# Changing an antibody Fv against a bacterial EVE domain-containing protein

Target, a bacterial EVE domain-containing protein: MSAYWAFLADPASYGWDDLVRETRAVWDGVRNAAAQRNMQRCEKGDEVLIYHTAPDKAAIGIARVVRTAYPDPNNDKLVVVDIEPVRPLERPIPLAEMKADDVLKDMSFVRMPRVAVQPITAQQWKRILKLGG

Starting Fv, with heavy chain (HC) and light chain (LC) each numbered sequentially: VH: EVQLQESGPSLVKPSQTLSLTCSVTGDSVTKRVVSWIRKFPGNKLEYMGYITRTGLTNYHPSLKSRISITRDTSKNQYYLQLNSVTTEDTATYYCASNGLHVWGAGTTVTVSS VL: DIVLTQSPATLSVTPGDSVSLSCRASQSIGRYLHWYQQKSHESPRLLIKYASISLSGIPSRFSGSGSGTDFTLSINSVETEDFGMYFCQQSADLIPTFGGGTKLEIK

Co-folded model of the target and the binder:
């Protein structure tokens, strides 16, 4: 069924509010090899947690994959996906709270913040929704 | 890191068009969402409008008939044009990045005959 | 337009005092409320996003709370560098609006 992902966004470059304004985004600029492999695993309908990196350091909203991996038109060595916003979290979840949570502290993106696209388990996703709504 | 800098005239006569440029520099020089904001004498802030990565614009309703925000992505420059100015358009004009995290230093424009 | 009403308009305090600044929205905006500081001759500086998310690099004495229509910026033990203007800004609409500001000044 649907998989769950964390997409790490630099809010000064492109974040949740920009995604809402554009209604659909090509999620580009992901260069890390592990993140690229994760993007290639995304399927249409997969759910995405939009996490804002510094200075915000918080999970902000939920998006959905609407187009699976295809070559970046500006760099054919990389792939991109398309996502659409679904809804904001009712309460943003700070990184510090995730690190303190017995379930979420083991999320791969909490442990490896330099990898911009990472999987979230179903158990972790359920916990995210309980904390953030 | 992203840096923004406004440039343009400091004095504009009533009824003329105010034209400002925002130059964006930094590690990422790709298309960006850019906002224009102004601060009036008396410390009132007004969000004027934005242009998205795809070129979609949206403007404050009170300005919609006389504002234009455009860009040249090859130059990483964003432009504000405000037609038919009056003395009430005297303000400090800022461009700002996505989410208003990074602001330019601002440029003060006086509208006076 | 979503109107943001900030109170008080001016707040005179002695360094070391703790203060609360109010921002009220004319309709519910969820948590889409952000706080800025602007000192003389400077650009606005973002302090708090989404009502309560304190940005990295912002002193821990600044905190935000609230949701819906009532929001508060708290400054615990005001320091001399904190004097200046404070603005709230909503992003629930595609075109944001700002509050009228609160001037924090030395008593």
């Amino acid at each position: 069924m649907s998989a769950y992902w964390a997409f790490l966004a630099d809010p000064a470059s492109y974040g949740w509010d920009d995604l809402v304004r554009e209604t659909r985004a090509v999620w580009d600029g992901v260069r890390n090899a592990a993140a690229q492999r994760n993007m290639q695993r995304c399927e249409k309908g997969d759910e995405v947690l939009i996490y804002h990196t510094a200075p915000d350091k918080a999970a902000i909203g939920i998006a959905r994959v609407v187009r699976t991996a295809y070559p970046d038109p500006n760099n054919d060595k990389l792939v991109v996906v398309d996502i659409e916003p679904v809804r904001p979290l009712e309460r943003p979840i700070p990184l510090a709270e995730m690190k303190a949570d017995d379930v979420l502290k083991d999320m791969s993106f909490v442990r490896m913040p330099r990898v911009a696209v990472q999987p979230i388990t179903a158990q972790q996703w359920k916990r995210i929704l309980k904390l953030g709504g | 890191e992203v840096q923004l800098q406004e440039s343009g005239p400091s004095l504009v006569k009533p009824s003329q068009t105010l034209s400002l440029t925002c130059s964006v520099t930094g590690d990422s020089v790709t298309k960006r969402v850019v906002s224009w904001i102004r601060k009036f004498p008396g410390n009132k802030l007004e969000y004027m409008g934005y242009i998205t990565r795809t070129g979609l614009t949206n403007y404050h309703p009170s300005l919609k008939s006389r504002i234009s925000i455009t860009r040249d992505t090859s130059k990483n420059q964003y432009y504000l044009q405000l037609n038919s100015v009056t003395t009430e358009d005297t303000a400090t004009y800022y461009c700002a990045s996505n989410g208003l995290h990074v602001w330019g230093a601002g440029t003060t424009v006086t509208v006076s005959s | 337009d979503i109107v943001l009403t900030q109170s008080p308009a001016t707040l005179s305090v002695t360094p070391g005092d703790s203060v609360s600044l109010s921002c009220r929205a004319s309709q519910s905006i969820g948590r889409y409320l952000h706080w800025y500081q602007q000192k003389s001759h400077e650009s606005p500086r973002l302090l708090i996003k989404y009502a309560s998310i304190s940005l990295s690099g912002i002193p821990s004495r600044f905190s935000g709370s609230g949701s819906g229509t009532d929001f508060t910026l708290s400054i615990n033990s005001v320091e001399t560098e904190d004097f200046g203007m404070y603005f709230c800004q909503q992003s629930a609409d595609l075109i944001p609006t700002f509050g009228g500001g609160t001037k924090l000044e030395i008593k």

Every structure here is a prediction, and every effect on binding is computed from those models rather than measured.

## The CDR loops facing target Asp28, Pro55 and Asp18

The first design makes HC R53K in CDR-H2, where the arginine lies against target Tyr14 and forms a salt bridge with Asp28. The modelled interaction is about as strong as before, so the starting design remains the incumbent. Lysine keeps both contacts, suggesting that either long, positive side chain can serve.

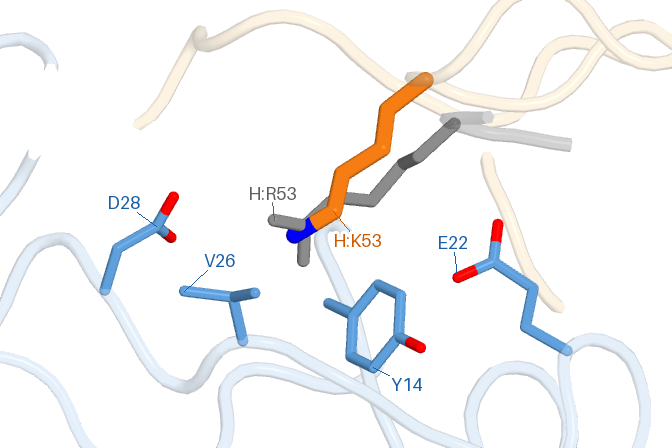
HC R53K with target Tyr14 and Asp28, showing the old side chain in gray, the new one in orange and target residues in blue. Throughout, dashed lines are the polar contacts of just the one model drawn; the text follows the consensus of the predictions, so the two can differ.

LC L55M changes a CDR-L2 leucine that rests on target Pro55. This is expected to reduce affinity, and the leucine stays. Methionine touches both Pro55 and Asp56, so lost contact is not the explanation; its greater flexibility may carry a cost.

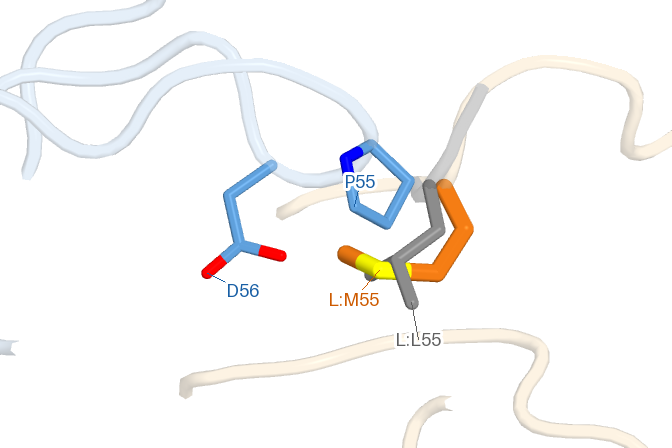
LC L55M beside target Pro55 and Asp56.

In CDR-H3, HC Asn98 touches target Ala12 and hydrogen-bonds to Asp18. With HC N98R, the modelled interaction gets much weaker, and the change is dropped. Arginine forms a salt bridge with Asp18 but also comes up against target Arg21. Bulk and like-charge repulsion probably outweigh the new pairing.

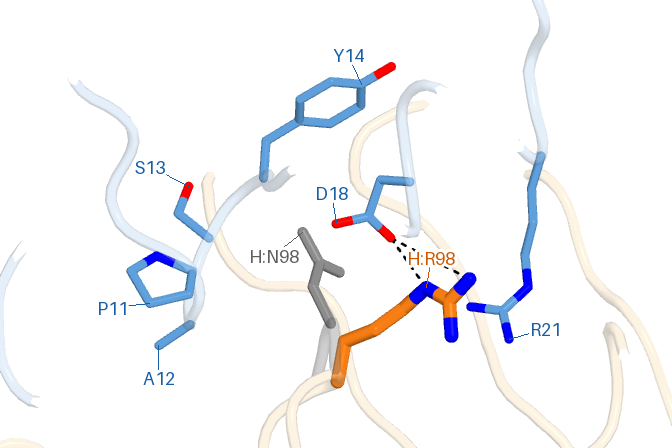
HC N98R near target Ala12, Asp18 and Arg21.

LC R31H replaces a CDR-L1 arginine that hydrogen-bonds to the backbone of target Glu90. Predicted affinity holds level, and the incumbent stands. Histidine keeps that bond and lies against Arg91 and Pro92, while LC Leu94 gains a backbone hydrogen bond to target Arg21. Arginine's charge seems dispensable here.

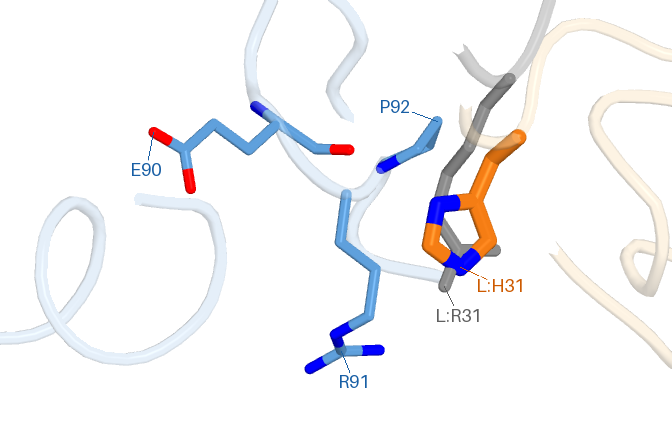
LC R31H with target Glu90, Arg91 and Pro92.

## The CDR-L2 and CDR-H2 contacts

LC Tyr50, in CDR-L2, hydrogen-bonds to target Asp17 and sits against Asp17, His52 and Ile60. The change LC Y50H is expected to reduce affinity sharply and is not kept. The model cannot place this design reliably, so there are no new contacts to interpret. A smaller, more polar ring may cover this partly hydrophobic patch poorly.

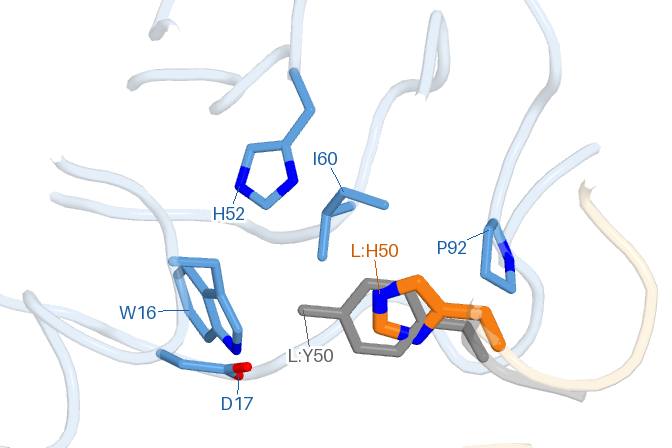
LC Y50H with target Asp17, His52 and Ile60.

HC R53G removes the side chain that meets target Tyr14 and Asp28. The modelled interaction gets far weaker, leaving the incumbent in place. The binding arrangement is again uncertain. Since lysine is tolerated, the likely loss is a long, positive side chain, though glycine could also loosen the loop.

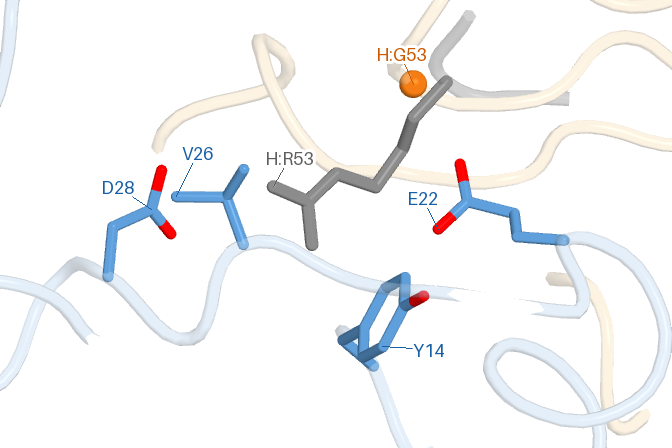
HC R53G near target Tyr14 and Asp28.

## The light chain from target Pro55 to Pro92

LC R31F puts an aromatic ring in place of the arginine bonded to the target's Glu90 backbone. The change is expected to enhance affinity, and this design becomes the incumbent. Phenylalanine gives up the bond but spreads over Ile60, Glu90, Arg91 and Pro92. Elsewhere, HC Thr54 gains a hydrogen bond to target Glu22. The patch around LC position 31 appears to reward a nonpolar face more than the polar contact that arginine or histidine offers.

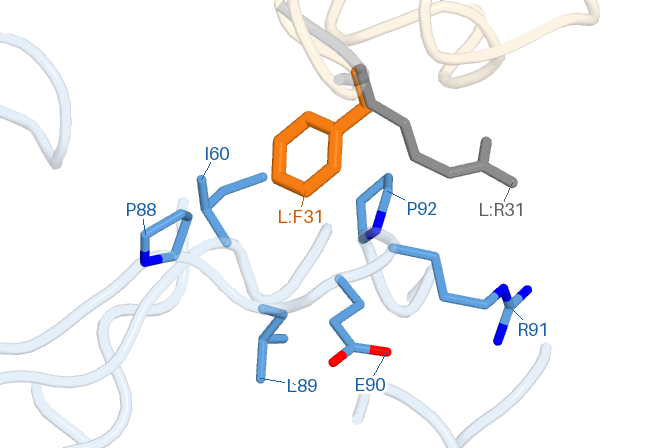
LC R31F against target Ile60, Glu90, Arg91 and Pro92.

On this new background, LC Y50F removes the hydroxyl from the tyrosine that bonds to target Asp17 and touches His52 and Ile60. The modelled interaction weakens, so tyrosine is retained. Phenylalanine contacts Ile60 and Pro92 but no longer Asp17 or His52, and HC Val33 newly touches target Asp18. The hydroxyl probably helps suit the ring to the polar side of this site.

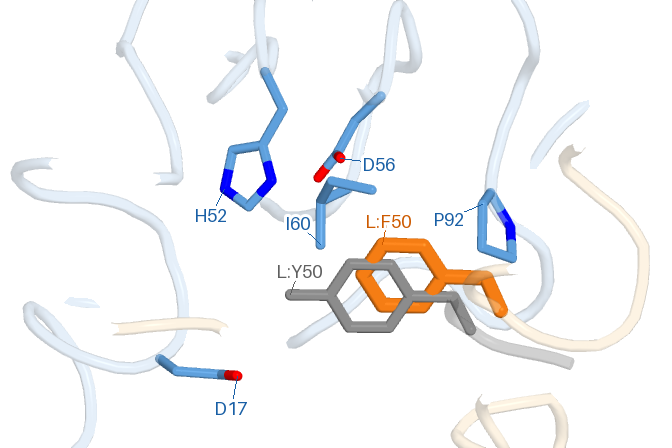
LC Y50F among target Asp17, His52, Ile60 and Pro92.

LC Y50W enlarges the same ring beside target Asp17, His52 and Ile60. Affinity is expected to fall, and the incumbent is unchanged. Tryptophan touches those residues and Pro92, but hydrogen-bonds to Asp56 instead of Asp17. The neighbouring framework residue LC Lys49 loses its packing and salt bridge with Asp56, so the larger ring may gain its contacts at a neighbour's expense.

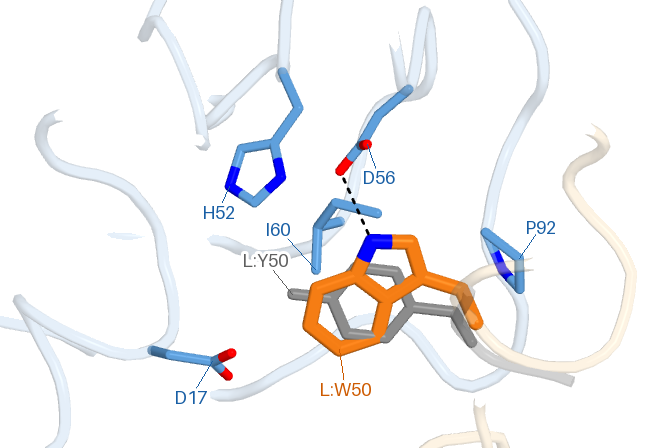
LC Y50W with target Asp17, His52, Asp56, Ile60 and Pro92.

In the incumbent, LC Leu55 lies against target Pro55 and Asp56, and LC L55S shortens it. This design is expected to reduce affinity and is set aside. Serine hardly reaches Pro55, and the adjacent LC Ser56 loses its hydrogen bonds to that proline's backbone. Leucine may both cover the proline and steady the loop for those bonds.

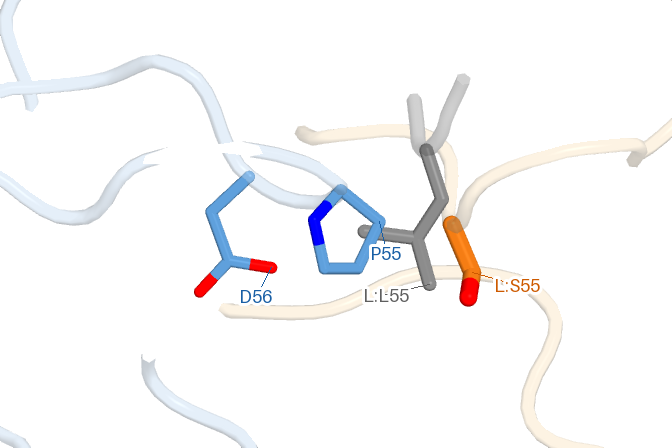
LC L55S beside target Pro55 and Asp56.

## Around target Asp18, Pro55 and Pro88

HC N98S shortens the asparagine that hydrogen-bonds to target Asp18. The modelled interaction gets stronger, making this the new incumbent. Serine keeps that bond, touches target Arg21 and bonds to it through the backbone. HC Val33 now meets Asp18, and HC Arg53 gains contacts with target Glu22 as HC Thr52 and Thr54 lose their bonds to it. LC Phe31 also slips off target Ile60. A small, neutral hydrogen-bonding group plausibly fits best between the opposite charges of Asp18 and Arg21.

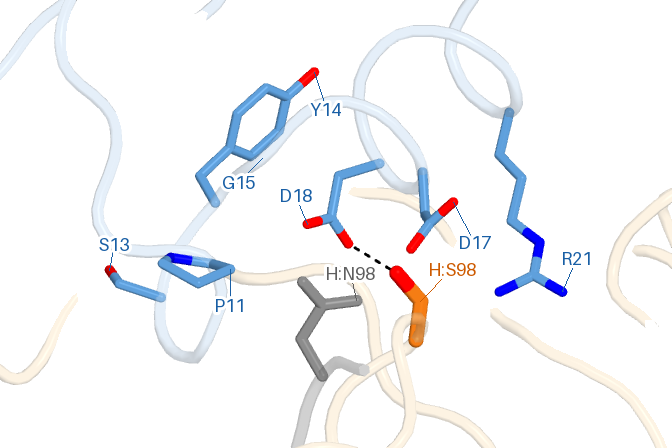
HC N98S near target Asp18 and Arg21.

LC L55Y swaps the leucine resting on target Pro55 for tyrosine. Little change in affinity is predicted, and leucine is kept. The ring also rests on Pro55, while HC His101 loses contact with it, perhaps an even trade. Because methionine fares worse, side-chain size alone does not explain this position.

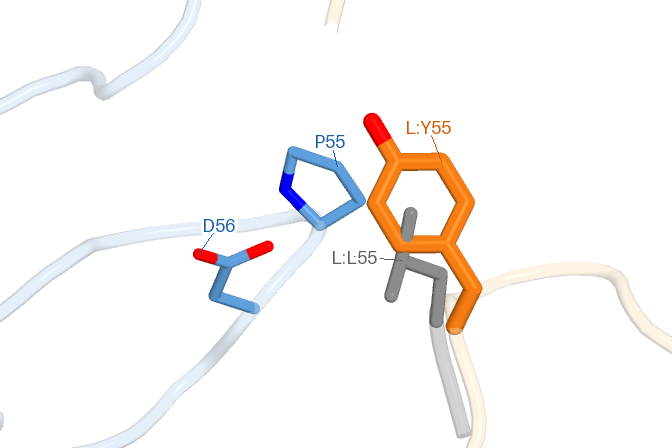
LC L55Y with target Pro55 and Asp56.

LC Y32F removes a hydroxyl in CDR-L1, where the incumbent's tyrosine touches target Pro88 and hydrogen-bonds to the Leu89 backbone. Affinity is expected to rise, and the change is carried forward. Phenylalanine sits against Trp16 and Pro88, nonpolar partners that may suit a plain ring better.

The heavy chain shifts too. HC Thr52 and Thr54 regain their bonds to target Glu22, and HC Ser98 bonds to the Pro11 backbone. HC Arg53 loses its packing and salt bridge with Glu22, along with a bond to the Val26 backbone. The gain may therefore not be purely local.

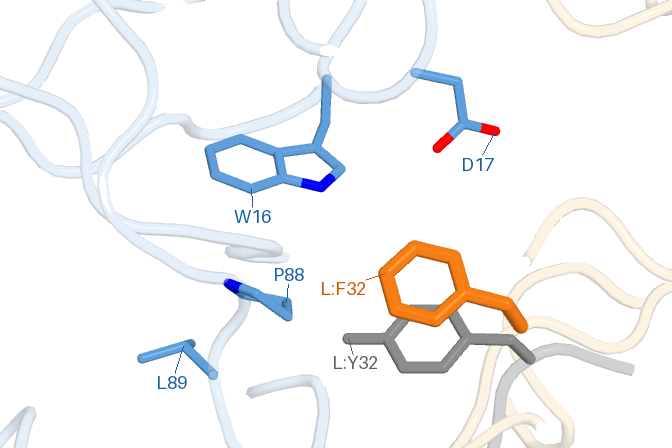
LC Y32F with target Trp16, Pro88 and Leu89.

## Around target Ile60 and the Asp18 to Glu22 stretch

LC Y50K replaces a tyrosine that, in the current model, lies against target His52, Ile60 and Pro92 without a bond to Asp17. The modelled interaction becomes much weaker, and tyrosine stays. Lysine forms a salt bridge with Asp17 and touches Ile60, but leaves His52 and Pro92, while LC Ile53 loses target Pro94. Charge pairing apparently cannot replace the fit of the tyrosine ring.

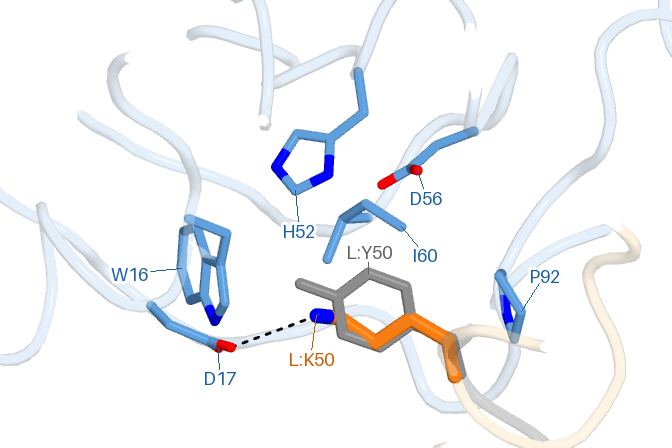
LC Y50K among target Asp17, His52, Ile60 and Pro92.

LC Phe31 now covers target Ile60 and the stretch from Pro88 to Pro92. Enlarging it with LC F31W leaves predicted affinity essentially unchanged, so the incumbent holds. Tryptophan covers the same residues and hydrogen-bonds to the backbones of Leu89 and Glu90, but LC Tyr50 loses Pro92. These effects may cancel, and either large nonpolar ring seems adequate.

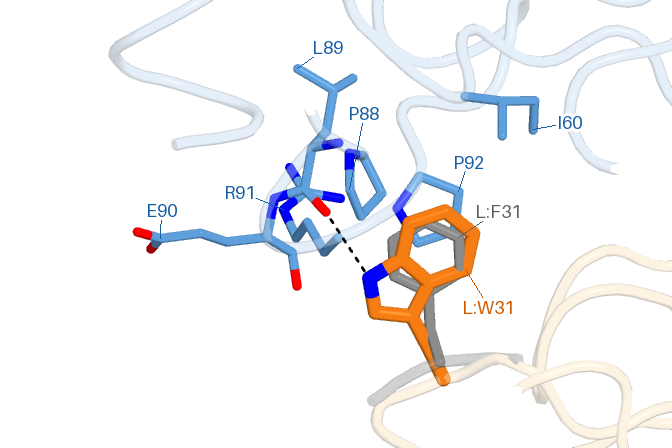
LC F31W against target Ile60 and Pro88 through Pro92.

HC L56I changes a CDR-H2 leucine that only grazes target Arg21. The modelled interaction is neither clearly stronger nor weaker, and the change is not adopted. Isoleucine touches Glu22 instead, suggesting a peripheral position where this modest difference in shape matters little.

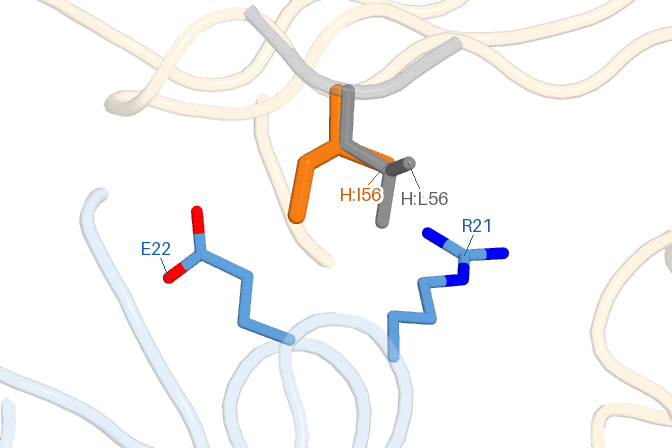
HC L56I near target Arg21 and Glu22.

HC S98D places a negative charge where serine hydrogen-bonds to target Asp18 and the backbones of Pro11 and Ala12, and touches Ala12 and Ser13. It is expected to reduce affinity, so serine remains. Aspartate loses those bonds and sits against the like-charged Asp18. LC Tyr50 regains its bond to target Asp17, but LC Leu94 loses its backbone bond to Arg21. Taken with the arginine result, this suggests that either charge meets a repelling neighbour here.

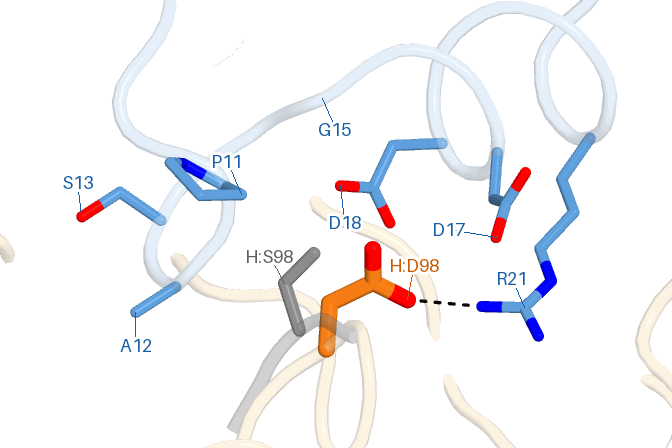
HC S98D with target Pro11, Ala12, Ser13 and Asp18.

## What the predictions favor against this target

The best design carries HC N98S, LC R31F and LC Y32F. Its interface is modelled confidently, and it is expected to bind much more strongly than the starting Fv.

Final sequence: VH: EVQLQESGPSLVKPSQTLSLTCSVTGDSVTKRVVSWIRKFPGNKLEYMGYITRTGLTNYHPSLKSRISITRDTSKNQYYLQLNSVTTEDTATYYCASSGLHVWGAGTTVTVSS VL: DIVLTQSPATLSVTPGDSVSLSCRASQSIGFFLHWYQQKSHESPRLLIKYASISLSGIPSRFSGSGSGTDFTLSINSVETEDFGMYFCQQSADLIPTFGGGTKLEIK

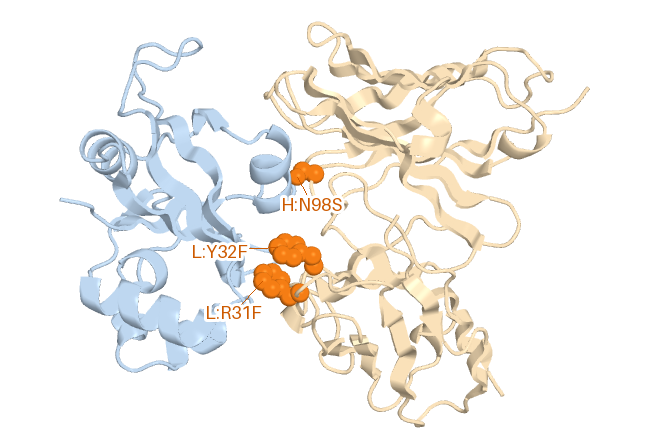
The whole final complex, with the target in pale blue, the binder in pale orange and side chains that differ from the start as orange spheres.

On the light chain, the predictions favor aromatic cover for the target surface around Trp16, Ile60 and Pro88 to Pro92. LC position 31 takes phenylalanine or tryptophan, and position 32 prefers phenylalanine to tyrosine. LC position 50 favors tyrosine over every replacement tried, especially histidine and lysine, even though its bond to Asp17 comes and goes between models. Against target Pro55, LC position 55 accepts leucine or tyrosine, while serine and methionine are best avoided.

On the heavy chain, position 53 needs a long, positive side chain for target Tyr14 and Asp28, with glycine strongly disfavored. HC position 98 favors small, neutral serine beside Asp18. HC Tyr50, Thr52, Thr54 and His101, and LC Ile53, Ser56 and Leu94, also support the modelled interface, but their preferences are untested.

Overall, the predictions favor well-fitted rings and compact polar contacts. They argue against adding a charge just because an opposite one is nearby, since the new salt bridges at HC position 98 and LC position 50 both come with much weaker modelled binding.